Q: How can a nanobody grip a largely helical patch where acidic and basic side chains lie beside aromatic rings? Burying nonpolar surface is favorable, but burying a charge without a partner is costly.

The target is an osmotin-like protein from a flowering plant: MAKTTSPLTAVSLVDGFNVPMTVTPHEGKGQCPVVGCRADLLATCPERLQLRSPHGHGPVIACKSGCEAFGTDELCCRNHYNSPQTCRASSYSEFFKHSCPSTFTYAHDNPSLMHECSSPRELKVIFCH

The starting nanobody, numbered sequentially along its chain, is: EVQLVESGGGLVQPGGSLRLSCTTSTSISIYDTTGWYRQAPGKQRELVASISYTGSTNYADSMKGRFTISRDNARNTVFLEMNNLTTEDTAVYYCNAEIPLGRGGSLQYWGQGTQVTVSS

In silico complex, binder last:
């Protein structure tokens, strides 16, 4: 079976956040922007999305997505909500989007957030800026 | 985009009743607190009533006994039942929804408001 693929880069927060991360392609062809999230979202994580250490009294160690925290079809873009027309940004996906606009924040987010970047000599990933 | 749309305002005689509705564009259950504020001409915006996602209610002292807040999660709607209205209740009523953040901040969302006028 023949398969034609373009090299794609994207960063997704659809499943939540635990550390800042950016991806920088160097010397690629096509659309090769820096993508990802430099913000530390743990500090401002909405209270109902916070994942704390095993005793529940420790520091916030991750910020769940709305889908992960609530599990509803609407927030997870499932069933009736499984299309761009029926699954839309929520207040929780907008929290992530405001701080990290170049990331996917829900499953049917804007496909232009994926970039066709081919043959980079380097793909530099930085955590915890 | 999150939207809050109020309805049910209007003109009512003193002693009358009104029911305000506020519908959210997404599930109302994701907000920690939803409620109603009002602003009369020349006055500060003030809390009228709020209801948490656990069902706990809070009323301003001047509204106790006359106003009832409730919500219907299936319809994504929060209601304000207003009874025994007086001219002092004349104001624009605003729907509000809140998500508290870490470090003591919050995300707040406001409707455009619905006018309530109590007049003979």
């Amino acid at each position: 079976m023949a398969k034609t693929t373009s090299p794609l880069t994207a960063v997704s927060l659809v499943d939540g956040f635990n550390v800042p991360m950016t991806v920088t392609p160097h010397e690629g062809k096509g659309q090769c922007p820096v993508v990802g999230c430099r913000a530390d979202l743990l500090a401002t994580c909405p209270e109902r999305l916070q994942l704390r250490s095993p005793h529940g009294h420790g520091p916030v160690i991750a910020c769940k997505s709305g889908c992960e925290a609530f599990g509803t079809d609407e927030l997870c873009c499932r069933n009736h909500y499984n299309s761009p027309q029926t699954c839309r940004a929520s207040s929780y996906s907008e929290f992530f989007k405001h701080s990290c606009p170049s990331t996917f924040t829900y499953a049917h987010d804007n496909p232009s957030l994926m970039h066709e970047c081919s043959s980079p000599r380097e793909l530099k990933v930085i955590f915890c800026h | 985009e999150v939207q809050l749309v109020e309805s049910g305002g209007g003109l009512v005689q003193p002693g009358g009743s009104l029911r305000l509705s506020c519908t959210t564009s997404t599930s109302i259950s994701i907000y920690d607190t939803t409620g109603w504020y009002r602003q009369a001409p020349g006055k500060q915006r003030e809390l009228v009533a709020s209801i948490s996602y656990t069902g706990s209610t809070n009323y301003a002292d001047s509204m106790k006994g006359r106003f009832t807040i409730s919500r219907d999660n299936a319809r994504n709607t929060v209601f304000l039942e207003m009874n025994n209205l007086t001219t002092e209740d004349t104001a624009v009523y605003y729907c509000n929804a809140e998500i508290p953040l870490g470090r003591g901040g919050s995300l707040q969302y406001w409707g455009q408001g619905t006018q309530v006028t109590v007049s003979s």

A: It starts with CDR1 against the target's Arg48, Ser91 and Tyr92, and CDR3 along the target's Ala43 to Glu47. All structures and binding outcomes here are computed, and none has been measured.

Q: In CDR1, Ser27 grazes the target's Glu74. Does S27D reduce predicted binding?

A: No, it increases it, and this variant becomes the current lead. Asp27 puts a negative charge near Glu74, which should repel it, so the contacts don't explain the gain.

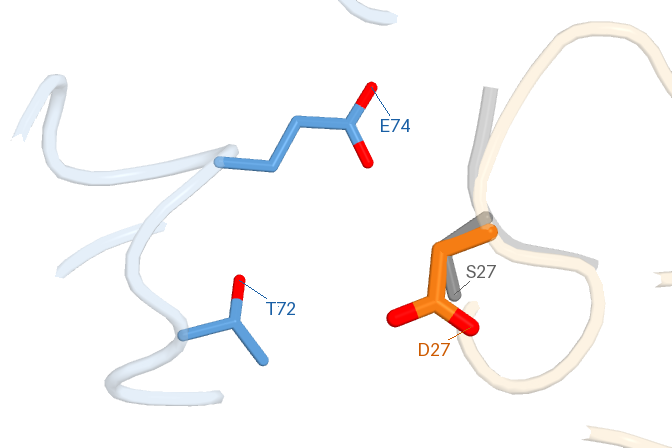
S27D beside target Thr72 and Glu74, with the old side chain gray, the new one orange and target residues blue. In every panel, a dashed line is a polar contact in that particular model; the text counts only contacts that most of the models share.

Q: Asp27 sits near that glutamate, while in CDR3, Leu101 rests on the target's Pro46 and Phe95, and Arg103 on its Ala43. How does binding shift, if at all, with D27Q/L101K/R103L?

A: The prediction shifts sharply downward, and no reliable binding arrangement emerges. Lysine may suit the nonpolar Pro46 and Phe95 poorly, but the three substitutions cannot be separated.

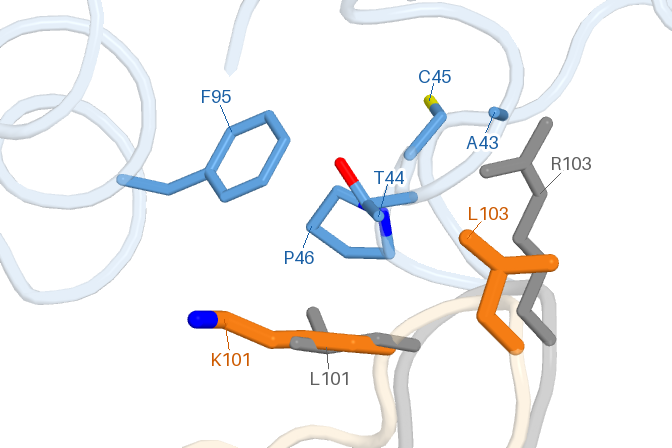
L101K and R103L overlaid on the lead's pose, near target Ala43, Pro46 and Phe95.

Q: Ser29's backbone hydrogen-bonds to the target's Arg48, which CDR2's Tyr53 also touches. Pro100 lies against the target's Glu47, with a hydrogen bond between their backbones. How does S29F/Y53D/P100R stack up against the current lead?

A: Ahead of it in predicted binding, so all three substitutions carry forward. The backbone bonds survive, Phe29 reaches the target's Phe70 and Thr72, and salt bridges join Asp53 to Arg48 and Arg100 to Glu47. The binder's Asp32 moves away from Glu47 and Arg48 in this model. Added nonpolar contact and complementary charges plausibly help, though no single change can take the credit.

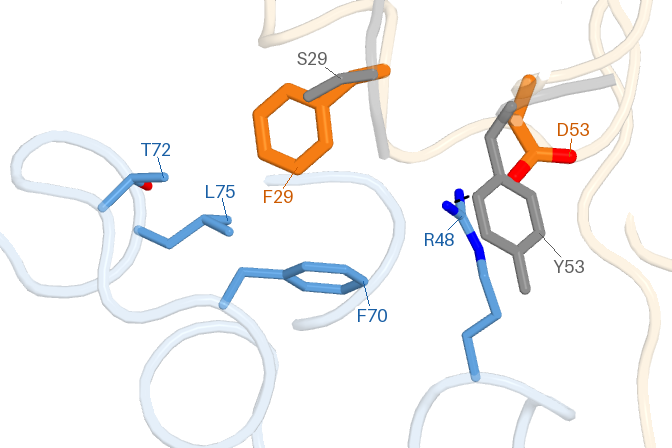
S29F and Y53D with target Arg48, Phe70, Thr72 and Leu75.

Q: Glu98 in CDR3 has no consistent contact with the target. Does E98K reduce predicted binding?

A: No, binding holds, and the lead stays. Lys98 finds no steady partner either, which probably explains why reversing the charge matters so little.

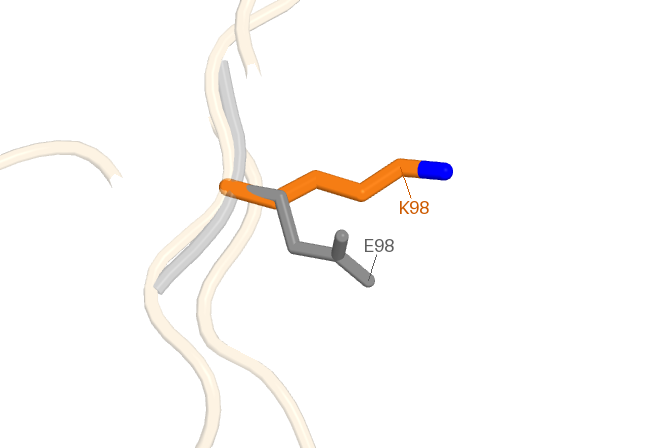
E98K, with no target residue close enough to draw.

Q: Tyr31 touches and hydrogen-bonds to the target's Ser91, Asp53 pairs with its Arg48, and Leu101 covers its Pro46 and Phe95. Which way does Y31I/D53Y/L101I move binding?

A: Far downward, by prediction. Ile31 loses Ser91 and only brushes Arg48, Tyr53 touches Arg48 without a salt bridge, and Ile101 keeps Pro46 but loses Phe95. The binder's Val2, Phe29 and Ile30 also lose contacts. Isoleucine lacks tyrosine's hydroxyl and branches closer to the backbone than leucine, so it may fit poorly at either position.

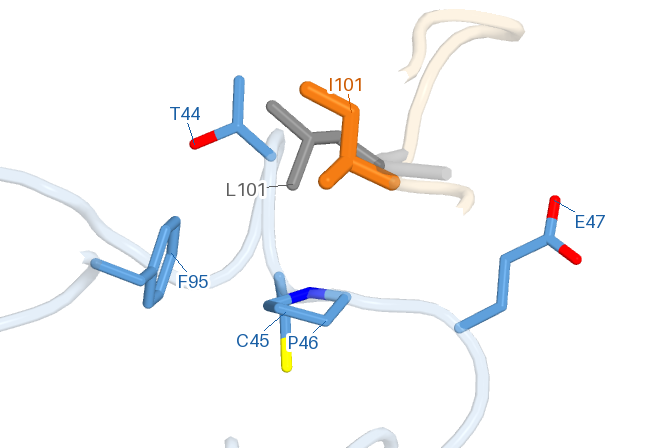
L101I with target residues including Pro46 and Phe95.

Q: With Leu101 on the target's Pro46 and Phe95, how does L101D alone compare with the current lead?

A: Far behind it in the prediction, with no dependable placement on the target. Aspartate offers little nonpolar surface and would be costly to strip of water against those rings. This position appears to need a hydrophobic side chain that fits.

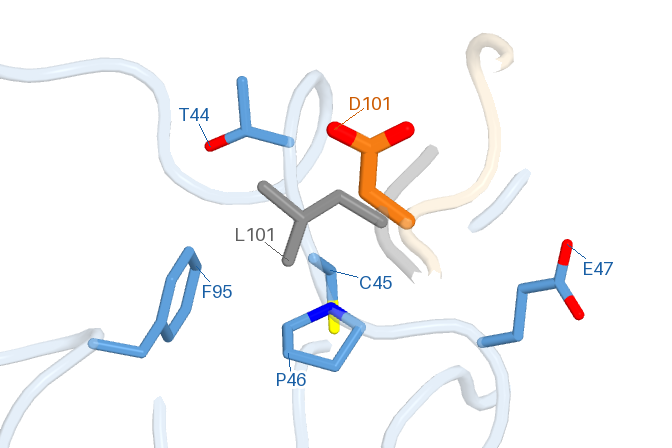
L101D with target residues including Pro46, Glu47 and Phe95.

Q: Asp27 lies against the target's Glu74, Phe29 against its Phe70 and Thr72, and Arg103 against its Ala43. Does D27G/F29W/R103I reduce predicted binding?

A: Yes, greatly. Gly27 has no steady contact, and Trp29 keeps the backbone bond to the target's Arg48 but loses Phe70 and Thr72. Ile103 still touches Ala43 and adds a backbone bond to it, and the binder's Tyr31 gains one to Arg48, without rescuing the variant. Tryptophan may be too bulky here, though the other substitutions could contribute.

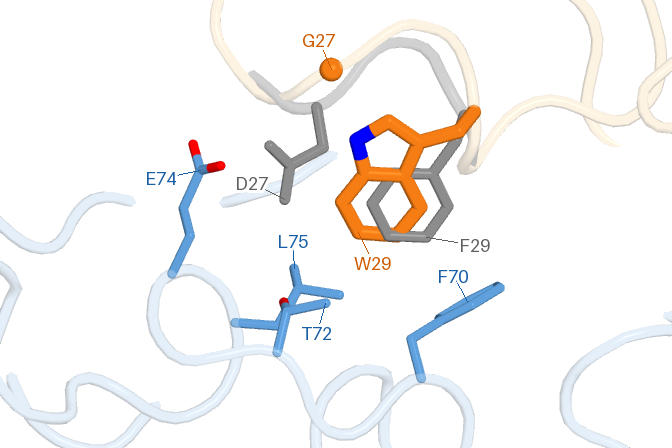
F29W and D27G with target Phe70, Thr72, Glu74 and Leu75.

Q: Ile99 nestles against the target's Pro46, Ser91 and Tyr92, Gly102 bonds backbone to backbone with its Cys45, and Arg103 touches its Ala43. How does binding shift with I99V/G102K/R103K?

A: Steeply downward in the model, which cannot settle on a bound position. Valine would fill less space, and a side chain at 102 might crowd the close backbone approach that glycine allows. Neither idea is tested alone.

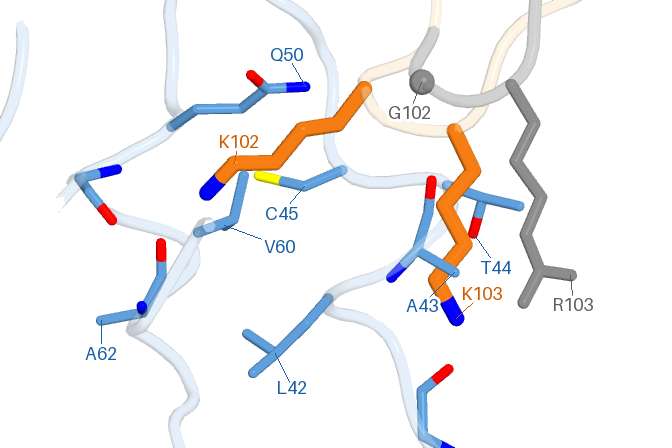
G102K and R103K overlaid on the lead's pose, near target Ala43, Thr44, Cys45 and Gln50.

Q: Ser52 in CDR2 makes no lasting target contact. How does S52T stack up against the current lead?

A: Roughly level in predicted binding, so Ser52 stays. Threonine also remains clear of the target, and its extra methyl group presumably has little to affect.

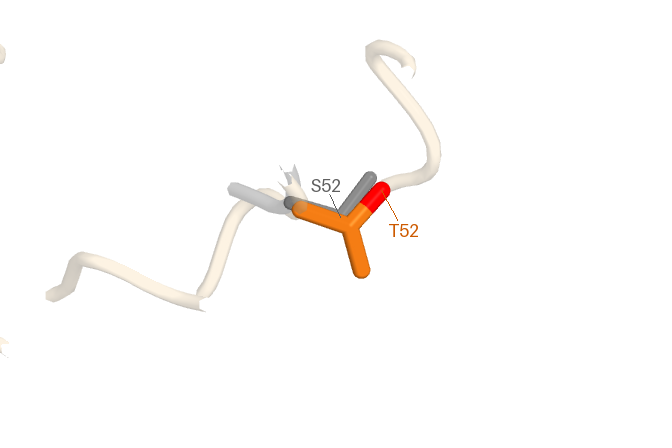
S52T, with no target residue within drawing range.

Q: Tyr31 bonds to the target's Ser91, Ile99 contacts its Pro46, Ser91 and Tyr92, and Arg100 pairs with its Glu47. Does Y31S/I99N/R100E reduce predicted binding?

A: Yes, severely, and the modelled placement becomes uncertain. Serine and asparagine give up nonpolar surface, while Glu100 would face the like-charged Glu47. Any of these could be responsible.

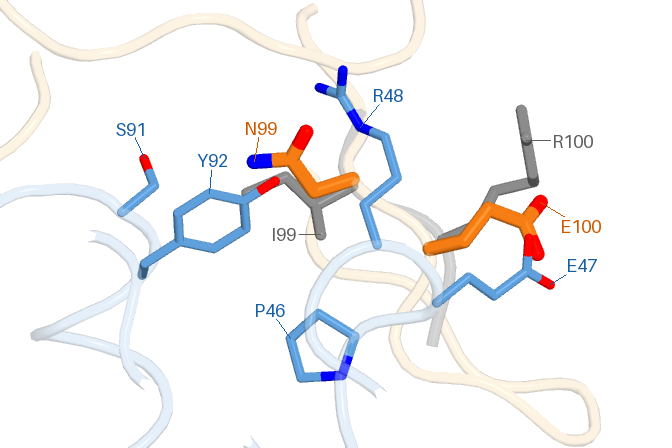
I99N and R100E overlaid on the lead's pose, near target Pro46, Glu47, Ser91 and Tyr92.

Q: Tyr31, Arg100 and Arg103 meet the target's Ser91, Glu47 and Ala43, respectively. Where does Y31D/R100K/R103Y take binding?

A: A long way down in the prediction, leaving no trustworthy complex. Lysine retains the positive charge at 100, so that alone is not enough. Losing the ring at 31 may matter, but its share is unknown.

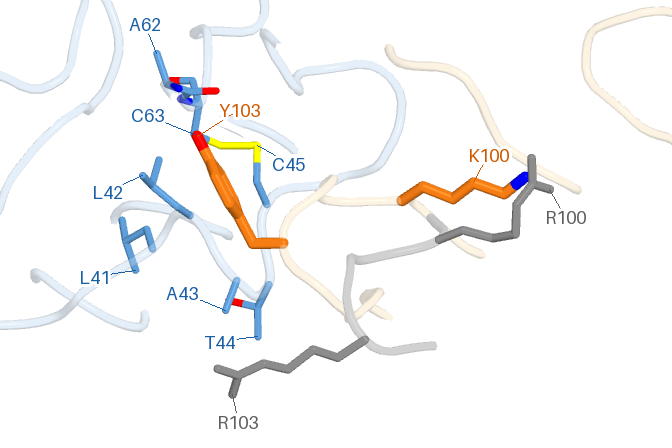
R103Y and R100K overlaid on the lead's pose, near target Ala43, Thr44 and Cys45.

Q: Asp53 touches the target's Arg48 and forms a salt bridge with it. How does D53Y alone measure up to the current lead?

A: Roughly level, as computed, and Asp53 is kept. Tyr53 still lies against Arg48, so the salt bridge looks dispensable, perhaps because a ring also suits arginine's flat end. This suggests the earlier gain owed more to S29F or P100R, and the loss with Y31I/D53Y/L101I to the isoleucines.

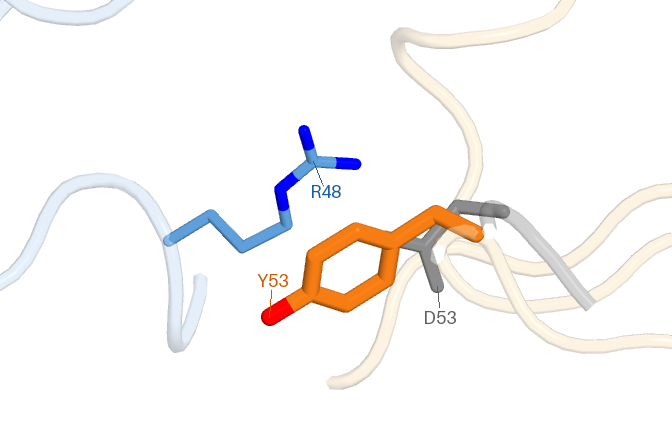
D53Y beside target Arg48.

Q: Phe29 contacts the target's Phe70 and Thr72, Leu101 its Pro46 and Phe95, and Gly102 its Cys45 backbone. Does F29I/L101R/G102R reduce predicted binding?

A: Yes, by a wide margin, and no convincing binding mode remains. Arginines would bring bulk and charge to a snug, partly nonpolar stretch, while isoleucine removes the ring at 29. This fits the earlier CDR3 losses without isolating a cause.

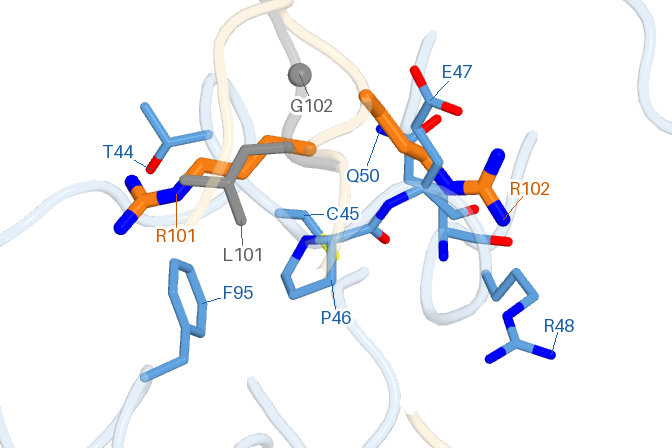
G102R and L101R overlaid on the lead's pose, near target Cys45, Pro46 and Phe95.

Q: In this model of the lead, Asp32 forms a salt bridge with the target's Arg48. Arg100 pairs with its Glu47, and Tyr109 touches its Ser91. How does binding shift with D32R/R100Y/Y109L?

A: It is predicted to drop heavily, with the nanobody's position unresolved. Arg32 could repel Arg48, Tyr100 cannot form a salt bridge, and Leu109 offers no ring to Ser91. The damage may be shared.

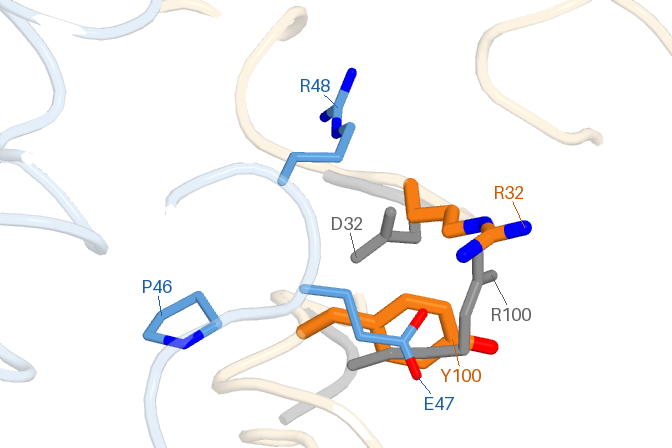
R100Y and D32R overlaid on the lead's pose, near target Pro46, Glu47 and Arg48.

Q: Asp32 pairs with the target's Arg48, Leu101 meets its Pro46 and Phe95, and Arg103 its Ala43. How does D32E/L101F/R103G stack up against the current lead?

A: Far behind it in predicted binding, without a reliable fit. Glutamate keeps the charge and phenylalanine stays hydrophobic, so their extra size may be the trouble. Glycine at 103 could also loosen the loop.

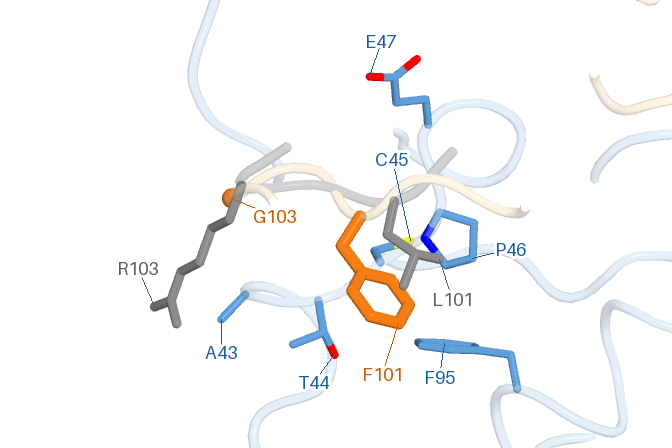
L101F and R103G with target residues including Ala43, Pro46 and Phe95.

Q: Thr26 skims the target's Glu74, Ala89 and Ser90, Asp53 pairs with its Arg48, and Leu107 lightly touches its Phe95. Does T26N/D53R/L107D reduce predicted binding?

A: Yes, drastically, and the complex cannot be placed with confidence. Position 53 tolerates a neutral ring, but a positive charge may repel Arg48. Asp107 would also bring charge near Phe95, so the cause remains open.

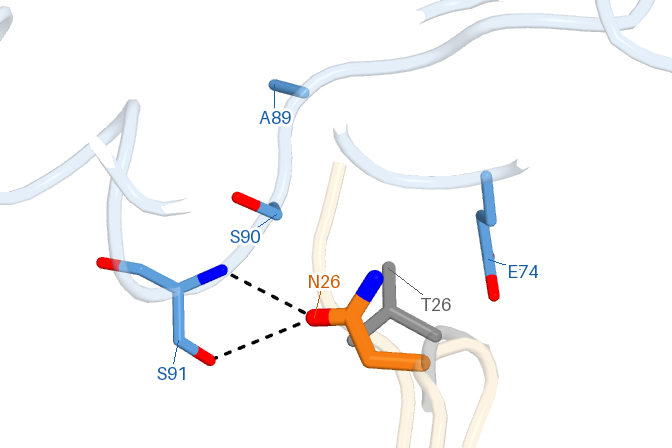
T26N with target Glu74, Ala89, Ser90 and Ser91.

Q: Thr33 and Thr34 in CDR1 and Asn58 in CDR2 have no steady contact with the target. How does binding shift with T33S/T34V/N58D?

A: The prediction shifts upward, making this the current lead. The new residues stay off the target, but other contacts rearrange. The binder's Thr26 hydrogen-bonds to the target's Glu74, and Ile30 reaches its Phe70. Tyr31 gains a backbone bond to the target's Arg48 as Ile30 loses one, and Val2 leaves its Ser91. The substitutions may reposition CDR1 indirectly, though none is isolated.

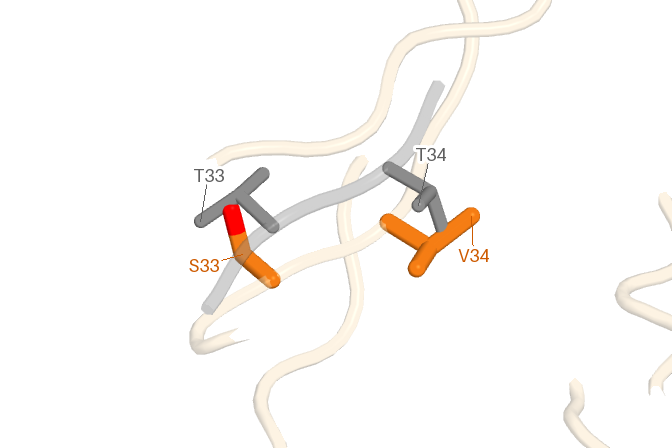
T33S and T34V, with no target residue near enough to show.

Q: Which design comes out best overall?

A: The one carrying S27D/S29F/T33S/T34V/Y53D/N58D/P100R, which has a confidently modelled interface and is predicted to bind far better than the start.

Its sequence is: EVQLVESGGGLVQPGGSLRLSCTTSTDIFIYDSVGWYRQAPGKQRELVASISDTGSTDYADSMKGRFTISRDNARNTVFLEMNNLTTEDTAVYYCNAEIRLGRGGSLQYWGQGTQVTVSS

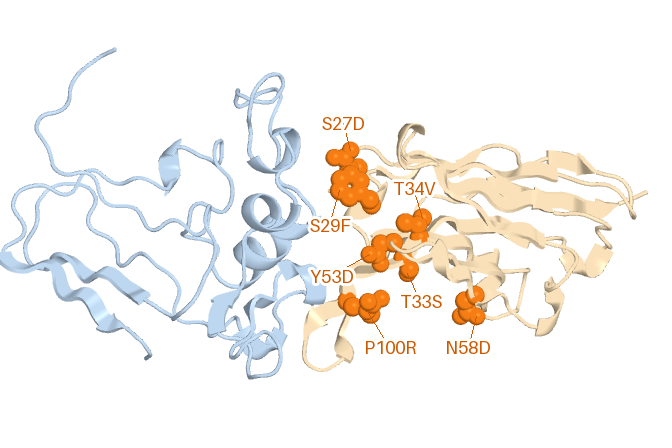
The whole final complex, with the target pale blue, the binder pale orange and side chains that differ from the start as orange spheres.

Q: What does this target want from a binder?

A: In CDR3, the predictions favor Leu101 on the target's Pro46 and Phe95, the clearest case because L101D alone causes a large loss. Around it they favor a nonpolar Ile99 against the target's Pro46 and Tyr92, a positive Arg100 at its Glu47, a compact Gly102 bonding to its Thr44 and Cys45 backbone, and Arg103 on its Ala43.

In CDR1, they favor Phe29 on the target's Phe70 and Thr72, Ile30 between its Phe70 and Tyr92, and Tyr31 offering a ring and a hydrogen bond to its Ser91. Asp27 is favored over serine for reasons the contacts leave unclear. Facing the target's Arg48, position 53 accepts aspartate or tyrosine.

They disfavor charge or altered shape at 101, bulk at 102, replacing the rings at 29 and 31, and like charges facing the target's Glu47 or Arg48. Most of these preferences rest on combined substitutions, so they are less certain than the case against aspartate at 101.